Q: How does a nanobody grip a surface of beta strands where acidic and basic side chains lie among a few hydrophobic ones? Covering such a site strips water from charged groups, which then need new partners. The target is a CYTH domain-containing protein from the DPANN group.

Target sequence: MKEVEIKALLTEERYRYLKTLLPHKFRKVYEDNITTVKFRPHDVRVRYSDRVREVVLKDVDPTKVSRNELTIRLNTVDDCHKMIALLESVGLQQHPSWTTERADFVCEKDCHEYTLSLQHIPNFAYLLEAEIMTDEPHKHIPNLKKILSNLGCEPLDADQFKARINEYIAKYGR

Starting nanobody: QVQLVESGGGLVQAGGSLRLSCAASGSTSSIRRRGWYRQAPGKQRELVAAIYELGTIIYADSVKGRFTLSRDNAKNTVYLQMNSLKPEDTAVYYCNVKSFGYYWGQGTQVTVSS

Predicted starting complex, target first:
């Protein structure tokens, strides 16, 4: 089975509308505000929230098709702050941190469990993701797209989404 | 880096009961969904039941009223109580968790004889 997802970029107006609509239309199954601190030159990230406290090292070899990740759970938010200080002390440099405001909802359609993820990354993007775990990705892509379009969103496949994000980054910077 | 240990499968007569367990270890703080899928011979793997972090539980229509999913957060374990078993429930049952990715157990065989 594979995760299949379709994404949409949202205007702020659409995001605010969906933020009020989705809890009345679907069951909320996850909610979090995750702070991410990313480092360079090695892609190390410290992530924390009420539910998440971890440090992640991503494989820095850009020639690999698949990248490995090492994840270590931390016990407290204070441990996350200590980890940030440790990483800086050994010479890694911090990007500006960001927060992802995230809420997930279950959408049942045609006897299948779809998940909607409404996300806001301040100063970057508003987005809605529709996803399903399936052995038949091609069968579910039309339903994923229809779920998004029925919510007034433009469904983008992965390549279209990446292109839109890259255009945004090139225009408005880092 | 989630490791899953499944137990409780076996052979049972129709109308009987079994209880499956799935214990998670490793990076469990980011787990947002735990559940069970099953795969009968020649069929696709299908959702049986799932529990989300906020407590919502989803069941497949074919098992509603007969199967009960529960969790013990202190043990990082989910349980599937399967009652009123039918021969159609015969399958390999897979534990599944979602965190930043999906993780699968090795599967446990459940066989329901008539």
């Amino acid at each position: 089975m594979k995760e299949v997802e379709i994404k949409a970029l949202l205007t702020e107006e659409r995001y605010r509308y969906l933020k009020t609509l989705l809890p009345h239309k679907f069951r909320k199954v996850y909610e979090d505000n995750i702070t991410t601190v990313k480092f360079r030159p090695h892609d190390v990230r410290v992530r924390y929230s009420d539910r998440v406290r971890e440090v992640v090292l991503k494989d820095v070899d850009p020639t690999k098709v698949s990248r490995n990740e090492l994840t270590i759970r931390l016990n407290t938010v204070d441990d996350c702050h200590k980890m940030i200080a440790l990483l800086e002390s050994v010479g890694l440099q911090q990007h500006p941190s960001w927060t992802t405001e995230r809420a997930d909802f279950v959408c049942e359609k045609d006897c299948h469990e779809y998940t909607l993820s409404l996300q806001h990354i301040p100063n970057f993007a508003y987005l809605l993701e529709a996803e399903i775990m399936t052995d038949e990705p091609h069968k579910h892509i039309p339903n994923l797209k229809k779920i998004l379009s029925n919510l007034g969103c433009e469904p983008l496949d992965a390549d279209q989404f990446k292109a839109r994000i890259n255009e945004y980054i090139a225009k408005y910077g880092r | 880096q989630v490791q899953l240990v499944e137990s409780g499968g076996g052979l049972v007569q129709a109308g009987g009961s079994l209880r499956l367990s799935c214990a998670a270890s490793g990076s469990t703080s980011s787990i947002r969904r735990r559940g069970w899928y099953r795969q009968a011979p020649g069929k696709q793997r299908e959702l049986v039941a799932a529990i989300y972090e906020l407590g919502t539980i989803i069941y497949a229509d074919s098992v509603k009223g007969r199967f009960t999913l529960s969790r013990d957060n202190a043990k990082n374990t989910v349980y599937l109580q399967m009652n009123s078993l039918k021969p159609e429930d015969t399958a390999v049952y897979y534990c599944n968790v979602k965190s930043f990715g999906y993780y699968w157990g090795q599967g446990t065989q459940v066989t329901v004889s008539s």

A: The structures and binding effects here are all computed predictions, with no experimental measurements behind them. Numbering is sequential along each chain. At the start, the nanobody's CDR2 lies across target R27 to Y30 and V106, CDR1 offers R33 to target E113, and CDR3 pairs K98 with target E3 and E131. Framework residues cover target M1. This design is the initial running best.

Q: The first trial is L54R/Y102F, in CDR2 and CDR3. What happens?

A: Predicted affinity falls sharply. Binder L54 rests against target K28, V29 and Y30, and binder Y102 against target E3 and M133. The variant has no reliable pose. Arginine may be unwelcome beside a lysine, but the two mutations cannot be separated.

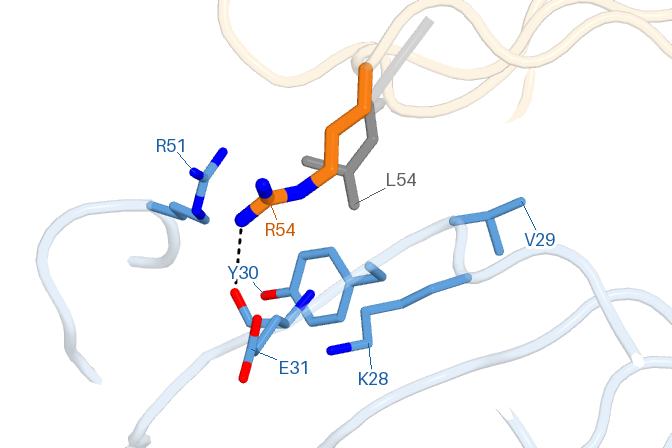
L54R near target K28, V29 and Y30, with the old side chain gray, the new one orange and target residues blue. Here and below, any dashes link polar atoms that lie close in one sampled model; only those that persist from model to model count as bonds in the text.

Q: What about R32Y in CDR1?

A: It is predicted to impair binding severely. Binder R32 touches target Y30 and sits near the like-charged target R102. Removing that repulsion sounds helpful, but the variant cannot be placed with confidence, and the contacts do not explain the loss.

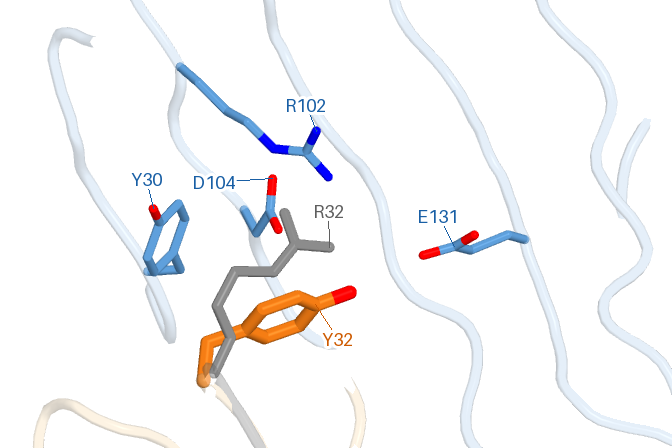
R32Y laid onto the earlier pose, near target Y30, R102 and D104.

Q: And F100W in CDR3?

A: Predicted affinity is about level, so F100 stays. Phenylalanine lies against target R47 and E54. Tryptophan keeps the R47 contact and hydrogen-bonds to E54, while the backbone of binder I57 gains a bond to target R27. The new bonds may only repay the cost of displacing water.

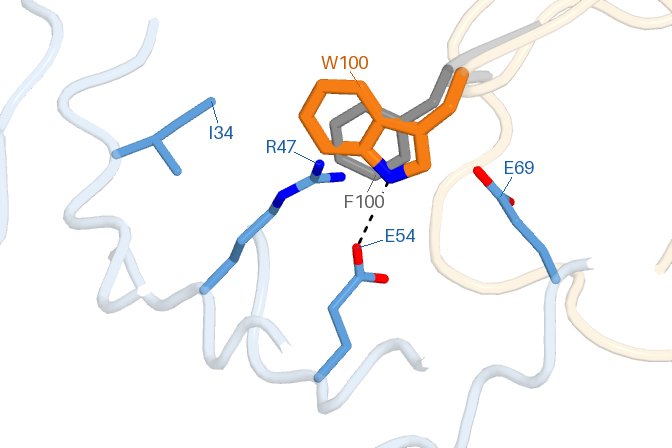
F100W with target I34, R47, E54 and E69.

Q: How does Y52F/F100R fare?

A: The pair is predicted to impair binding. In CDR2, Y52 contacts target V29, V106 and E113 and hydrogen-bonds to E113. Phenylalanine lacks the hydroxyl for that bond, and arginine at binder position 100 could repel target R47. Either might matter, but no dependable pose emerges.

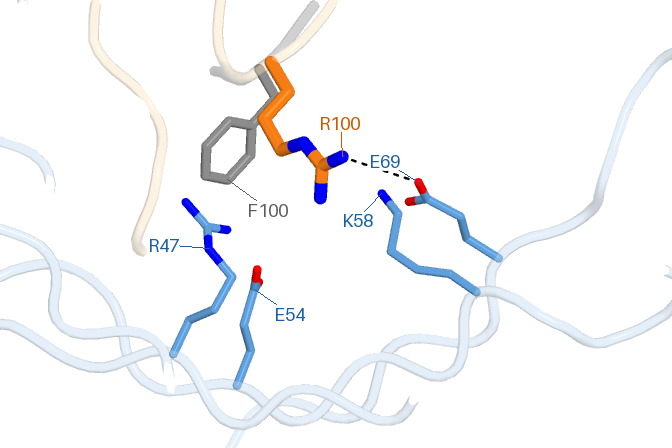
F100R with target R47, E54, K58 and E69.

Q: What does I58V do in CDR2?

A: Predicted affinity falls. Binder I58 leans on target V106, and valine, one carbon smaller, may reach it less well. That is an inference, since the variant's placement is uncertain.

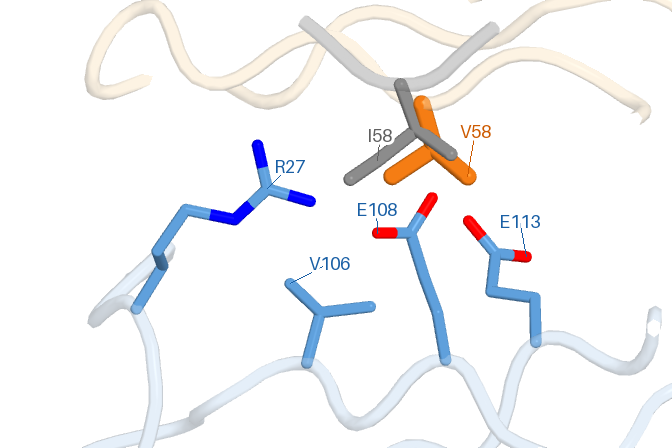
I58V with target R27, V106, E108 and E113.

Q: What comes of S30G/L54A, in CDR1 and CDR2?

A: This also lowers predicted affinity, and leaves no trustworthy pose. Binder S30 only grazes target E54, whereas binder L54 covers target K28 to Y30. Losing leucine's bulk is a plausible cause, though glycine could also loosen CDR1.

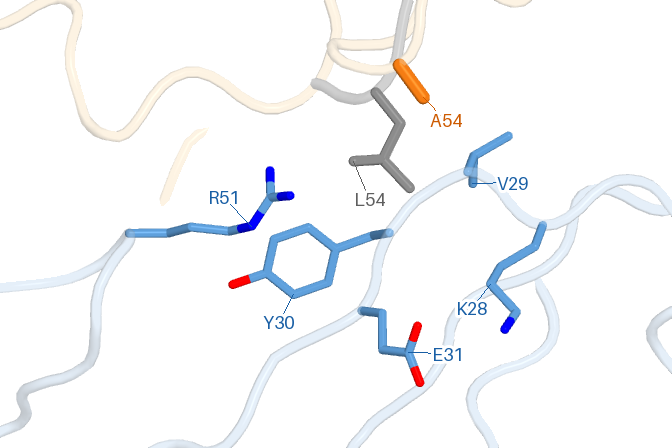
L54A with target K28, V29 and Y30.

Q: And Y52D?

A: A large fall in affinity is predicted. Aspartate removes the ring that covers target V29 and V106, and would put a negative charge where tyrosine bonds to target E113. Both seem unfavorable, although the new contacts are unresolved.

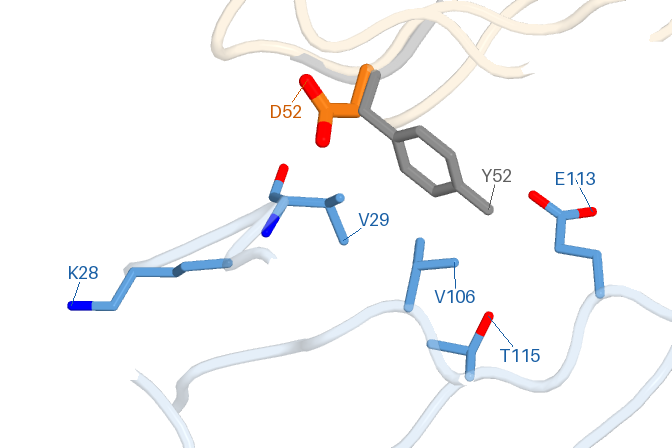
Y52D laid onto the earlier pose, near target V29, V106 and E113.

Q: What about L54F/I58D, both in CDR2?

A: Together they are predicted to impair binding greatly, with no clear docking arrangement. Phenylalanine may fit target K28 to Y30 less well than leucine. Aspartate replaces a hydrophobic contact with target V106 by a charge in an acidic neighborhood. Neither effect is isolated.

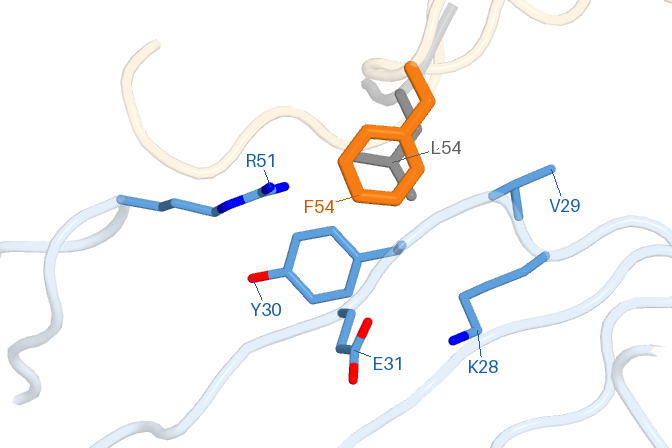
L54F with target K28, V29 and Y30.

Q: How does E53G, in the same loop, turn out?

A: Predicted affinity drops steeply. Binder E53 forms a salt bridge with target R51. Glycine both removes that bridge and frees the backbone, and without a settled pose this trial cannot say which matters.

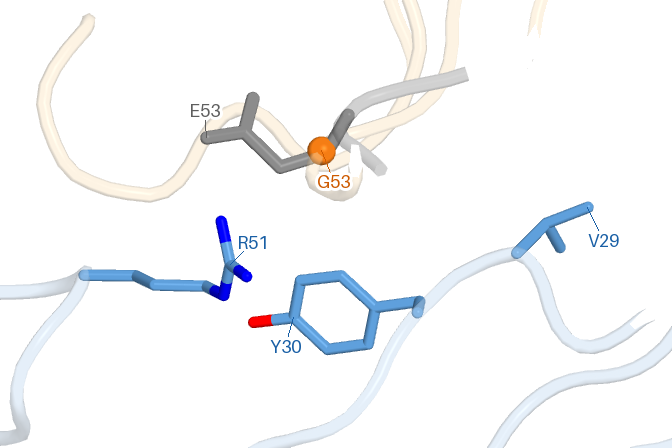
E53G with target V29, Y30 and R51.

Q: What does F100I change?

A: Predicted binding is essentially unchanged, and the mutation is not kept. Isoleucine touches target R73 in place of R47 and E54, and binder K98 is no longer close to target R102. With phenylalanine, tryptophan and isoleucine faring alike, this position seems tolerant of different hydrophobic shapes.

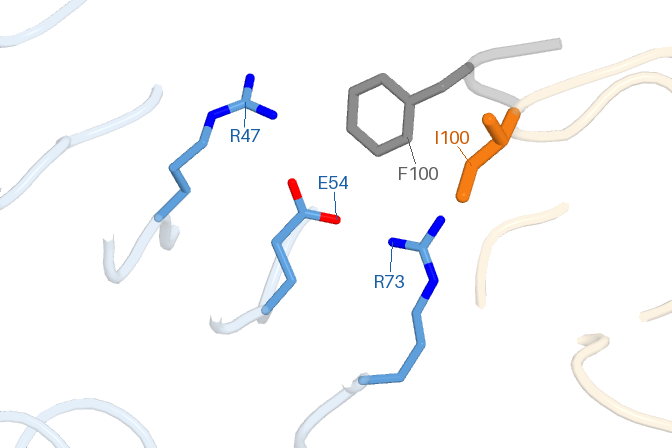
F100I with target R47, E54 and R73.

Q: And Y52E?

A: It is predicted to impair binding heavily, and its pose is uncertain. Glutamate reaches further than aspartate but probably shares its problems, having no ring for target V29 and V106 and the same charge as target E113.

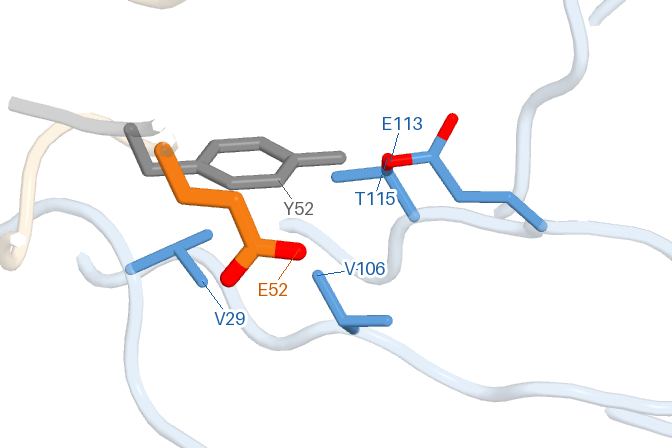
Y52E laid onto the earlier pose, near target V29, V106 and E113.

Q: What happens with S29M/R33L in CDR1?

A: Predicted affinity falls a long way. Binder S29 touches target R73, and binder R33 forms a salt bridge with target E113. Leucine cannot replace that charge, and methionine may crowd its surroundings, but there is no reliable structure to distinguish these explanations.

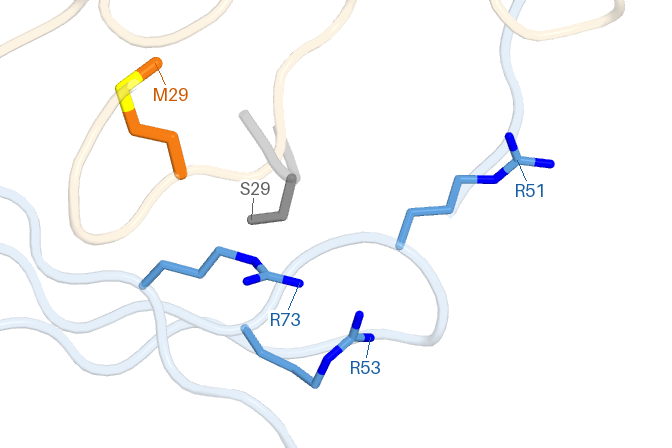
S29M laid onto the earlier pose, near target R51, R53 and R73.

Q: What about I58A?

A: It is predicted to impair binding strongly, so the starting design remains the running best. The variant has no well-defined pose, but alanine fares worse than valine, which suggests that trimming the contact with target V106 is costly when nothing replaces it.

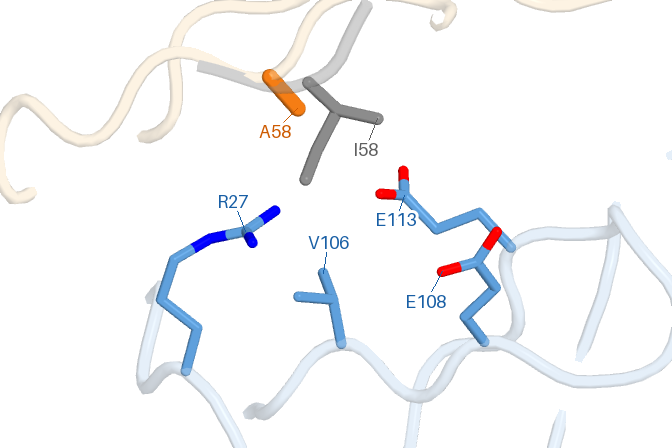
I58A with target R27, V106, E108 and E113.

Q: How does I58T/Y102H fare?

A: Predicted affinity rises, and this becomes the running best. Where isoleucine touches target V106, threonine contacts target E113 and hydrogen-bonds to it. Histidine keeps tyrosine's contacts with target E3 and M133, and binder K98 loses its proximity to target R102. Threonine is about valine's size, so its hydroxyl may supply what valine and alanine lack, but neither mutation can take the credit alone.

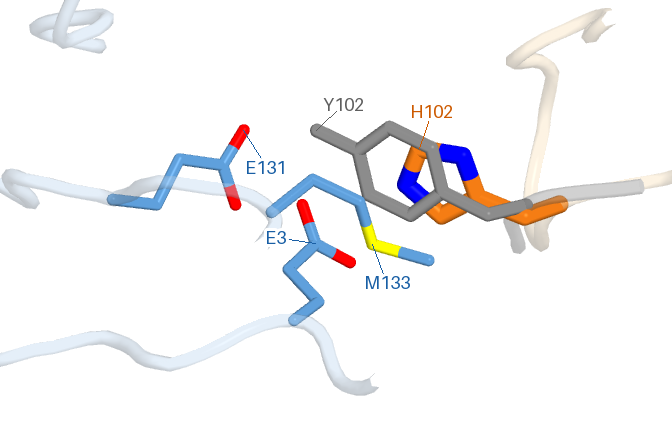
Y102H with target E3, E131 and M133.

Q: What does E53A do on that background?

A: It is predicted to improve binding and is carried forward. Alanine gives up the salt bridge to target R51 but keeps a contact with target Y30. Elsewhere, binder Q1 gains a backbone hydrogen bond with target T71, and binder Q44 meets target D135. The bridge appears dispensable here, so glycine's loss may reflect flexibility or the missing methyl group, though that trial has a different background.

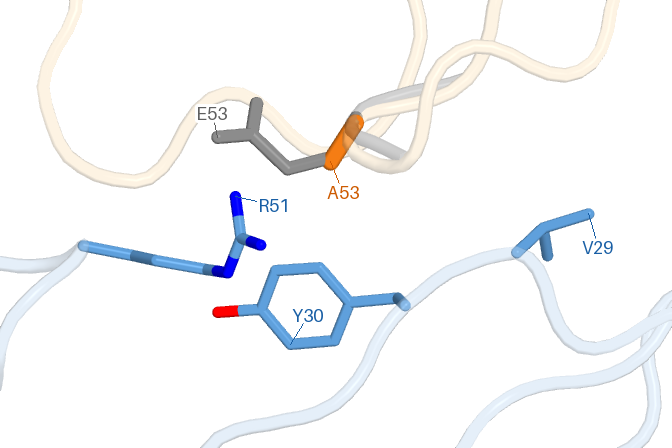
E53A with target V29, Y30 and R51.

Q: And R32Y, now added to E53A/I58T/Y102H?

A: Predicted affinity rises, giving a new running best. Tyrosine keeps the contact with target Y30, removes the positive charge near target R102, and touches and hydrogen-bonds to target D104. In CDR2, Y52 reaches target T115, T56 bonds to the backbone of target K28, and the I57 backbone bonds to target R27. Binder Q1 loses its bond to target T71, and binder S30 its contacts with target V52 and E54. The same mutation is strongly unfavorable in the starting design, so its value evidently depends on one or more of the intervening changes.

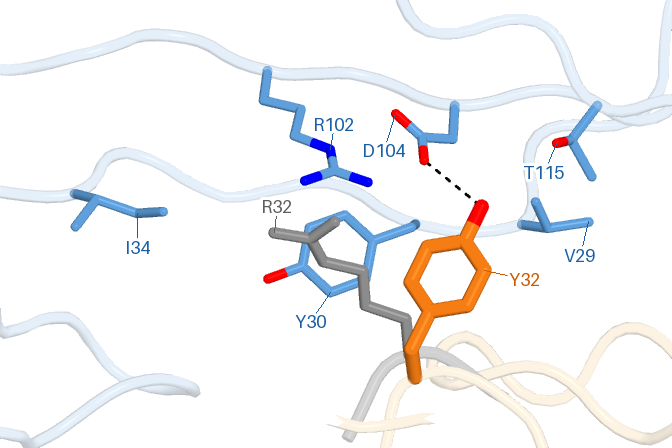
R32Y with target Y30, R102 and D104.

Q: What comes of Y32H/L54M?

A: The pair is predicted to impair binding severely and is dropped. Histidine still touches target Y30 but loses the contact and bond with target D104. Methionine preserves leucine's contacts, including a backbone bond with target V29. Binder S29 gains target R73, while the recent CDR2 gains at target T115, K28 and R27 disappear. The contacts point toward histidine as the cause, but methionine may contribute.

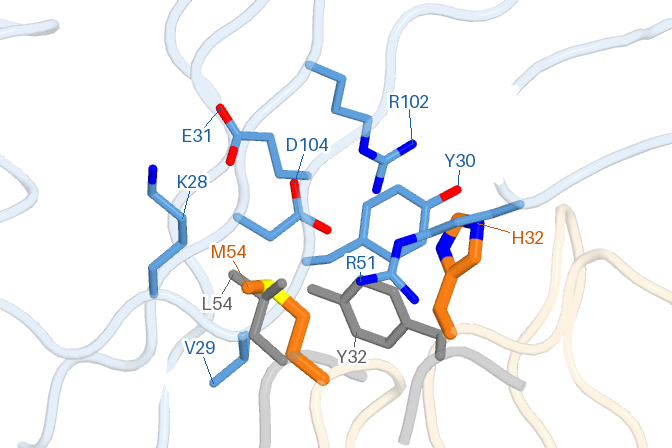
Y32H/L54M with target K28, V29, Y30 and D104.

Q: What about S29Q/T58K?

A: Predicted affinity falls sharply, and the running best stands. Binder S29 now only brushes target R51 and R53, while binder T58 sits against target V106 and E113 and bonds to E113. Lysine might seem suited to that glutamate, yet may be too long for threonine's place. With an uncertain pose and two mutations, the cause stays open.

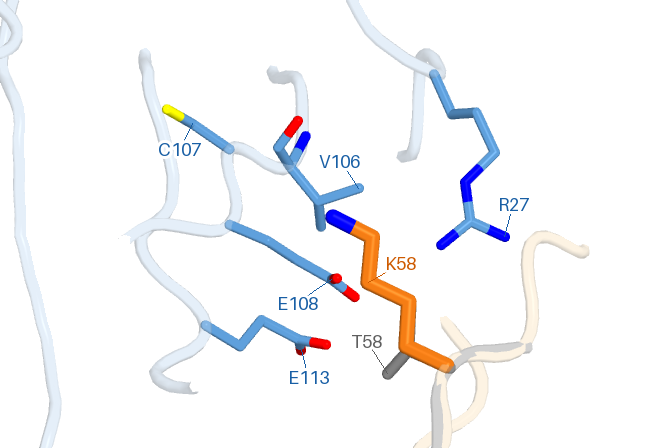
T58K laid onto the earlier pose, near target V106, E108 and E113.

Q: Which design is best overall?

A: It is R32Y/E53A/I58T/Y102H, predicted to bind far better than the starting nanobody, with a confidently modelled interface.

Final sequence: QVQLVESGGGLVQAGGSLRLSCAASGSTSSIYRRGWYRQAPGKQRELVAAIYALGTITYADSVKGRFTLSRDNAKNTVYLQMNSLKPEDTAVYYCNVKSFGHYWGQGTQVTVSS

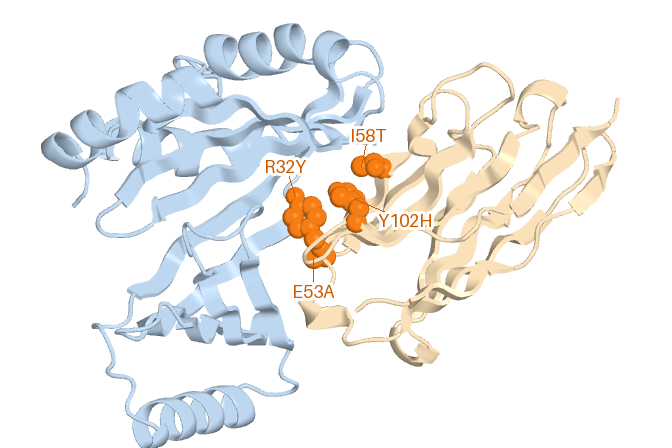
The final complex, with the target pale blue, the binder pale orange and side chains that differ from the start as orange spheres.

Q: What does this target want from a binder?

A: The predictions favor a closely fitted CDR2 that combines hydrophobic contact with hydrogen bonds from uncharged groups. That means tyrosine at binder position 52, covering target V29 and V106 and bonding to E113, with threonine at 58 bonding to the same glutamate. Alanine at 53 and leucine at 54 suit the stretch around target Y30. With the other retained mutations present, tyrosine at binder position 32 adds a bond to target D104.

In CDR3, the modelled interface pairs K98 with target E3 and E131, and H102 bonds to target E3, while binder position 100 accepts several large hydrophobic side chains. Framework Y37, R45 and W104 cover target M1, though neither they nor K98 are tested by mutation.

The predictions disfavor acids at binder position 52, glycine at 53, and valine or alanine at 58. Replacing L54 or putting a charge at 58 also looks unfavorable, but only paired mutations support that. On this charged surface, the predictions appear to favor fit over the number of salt bridges, and a mutation's value can change once the rest of the interface does.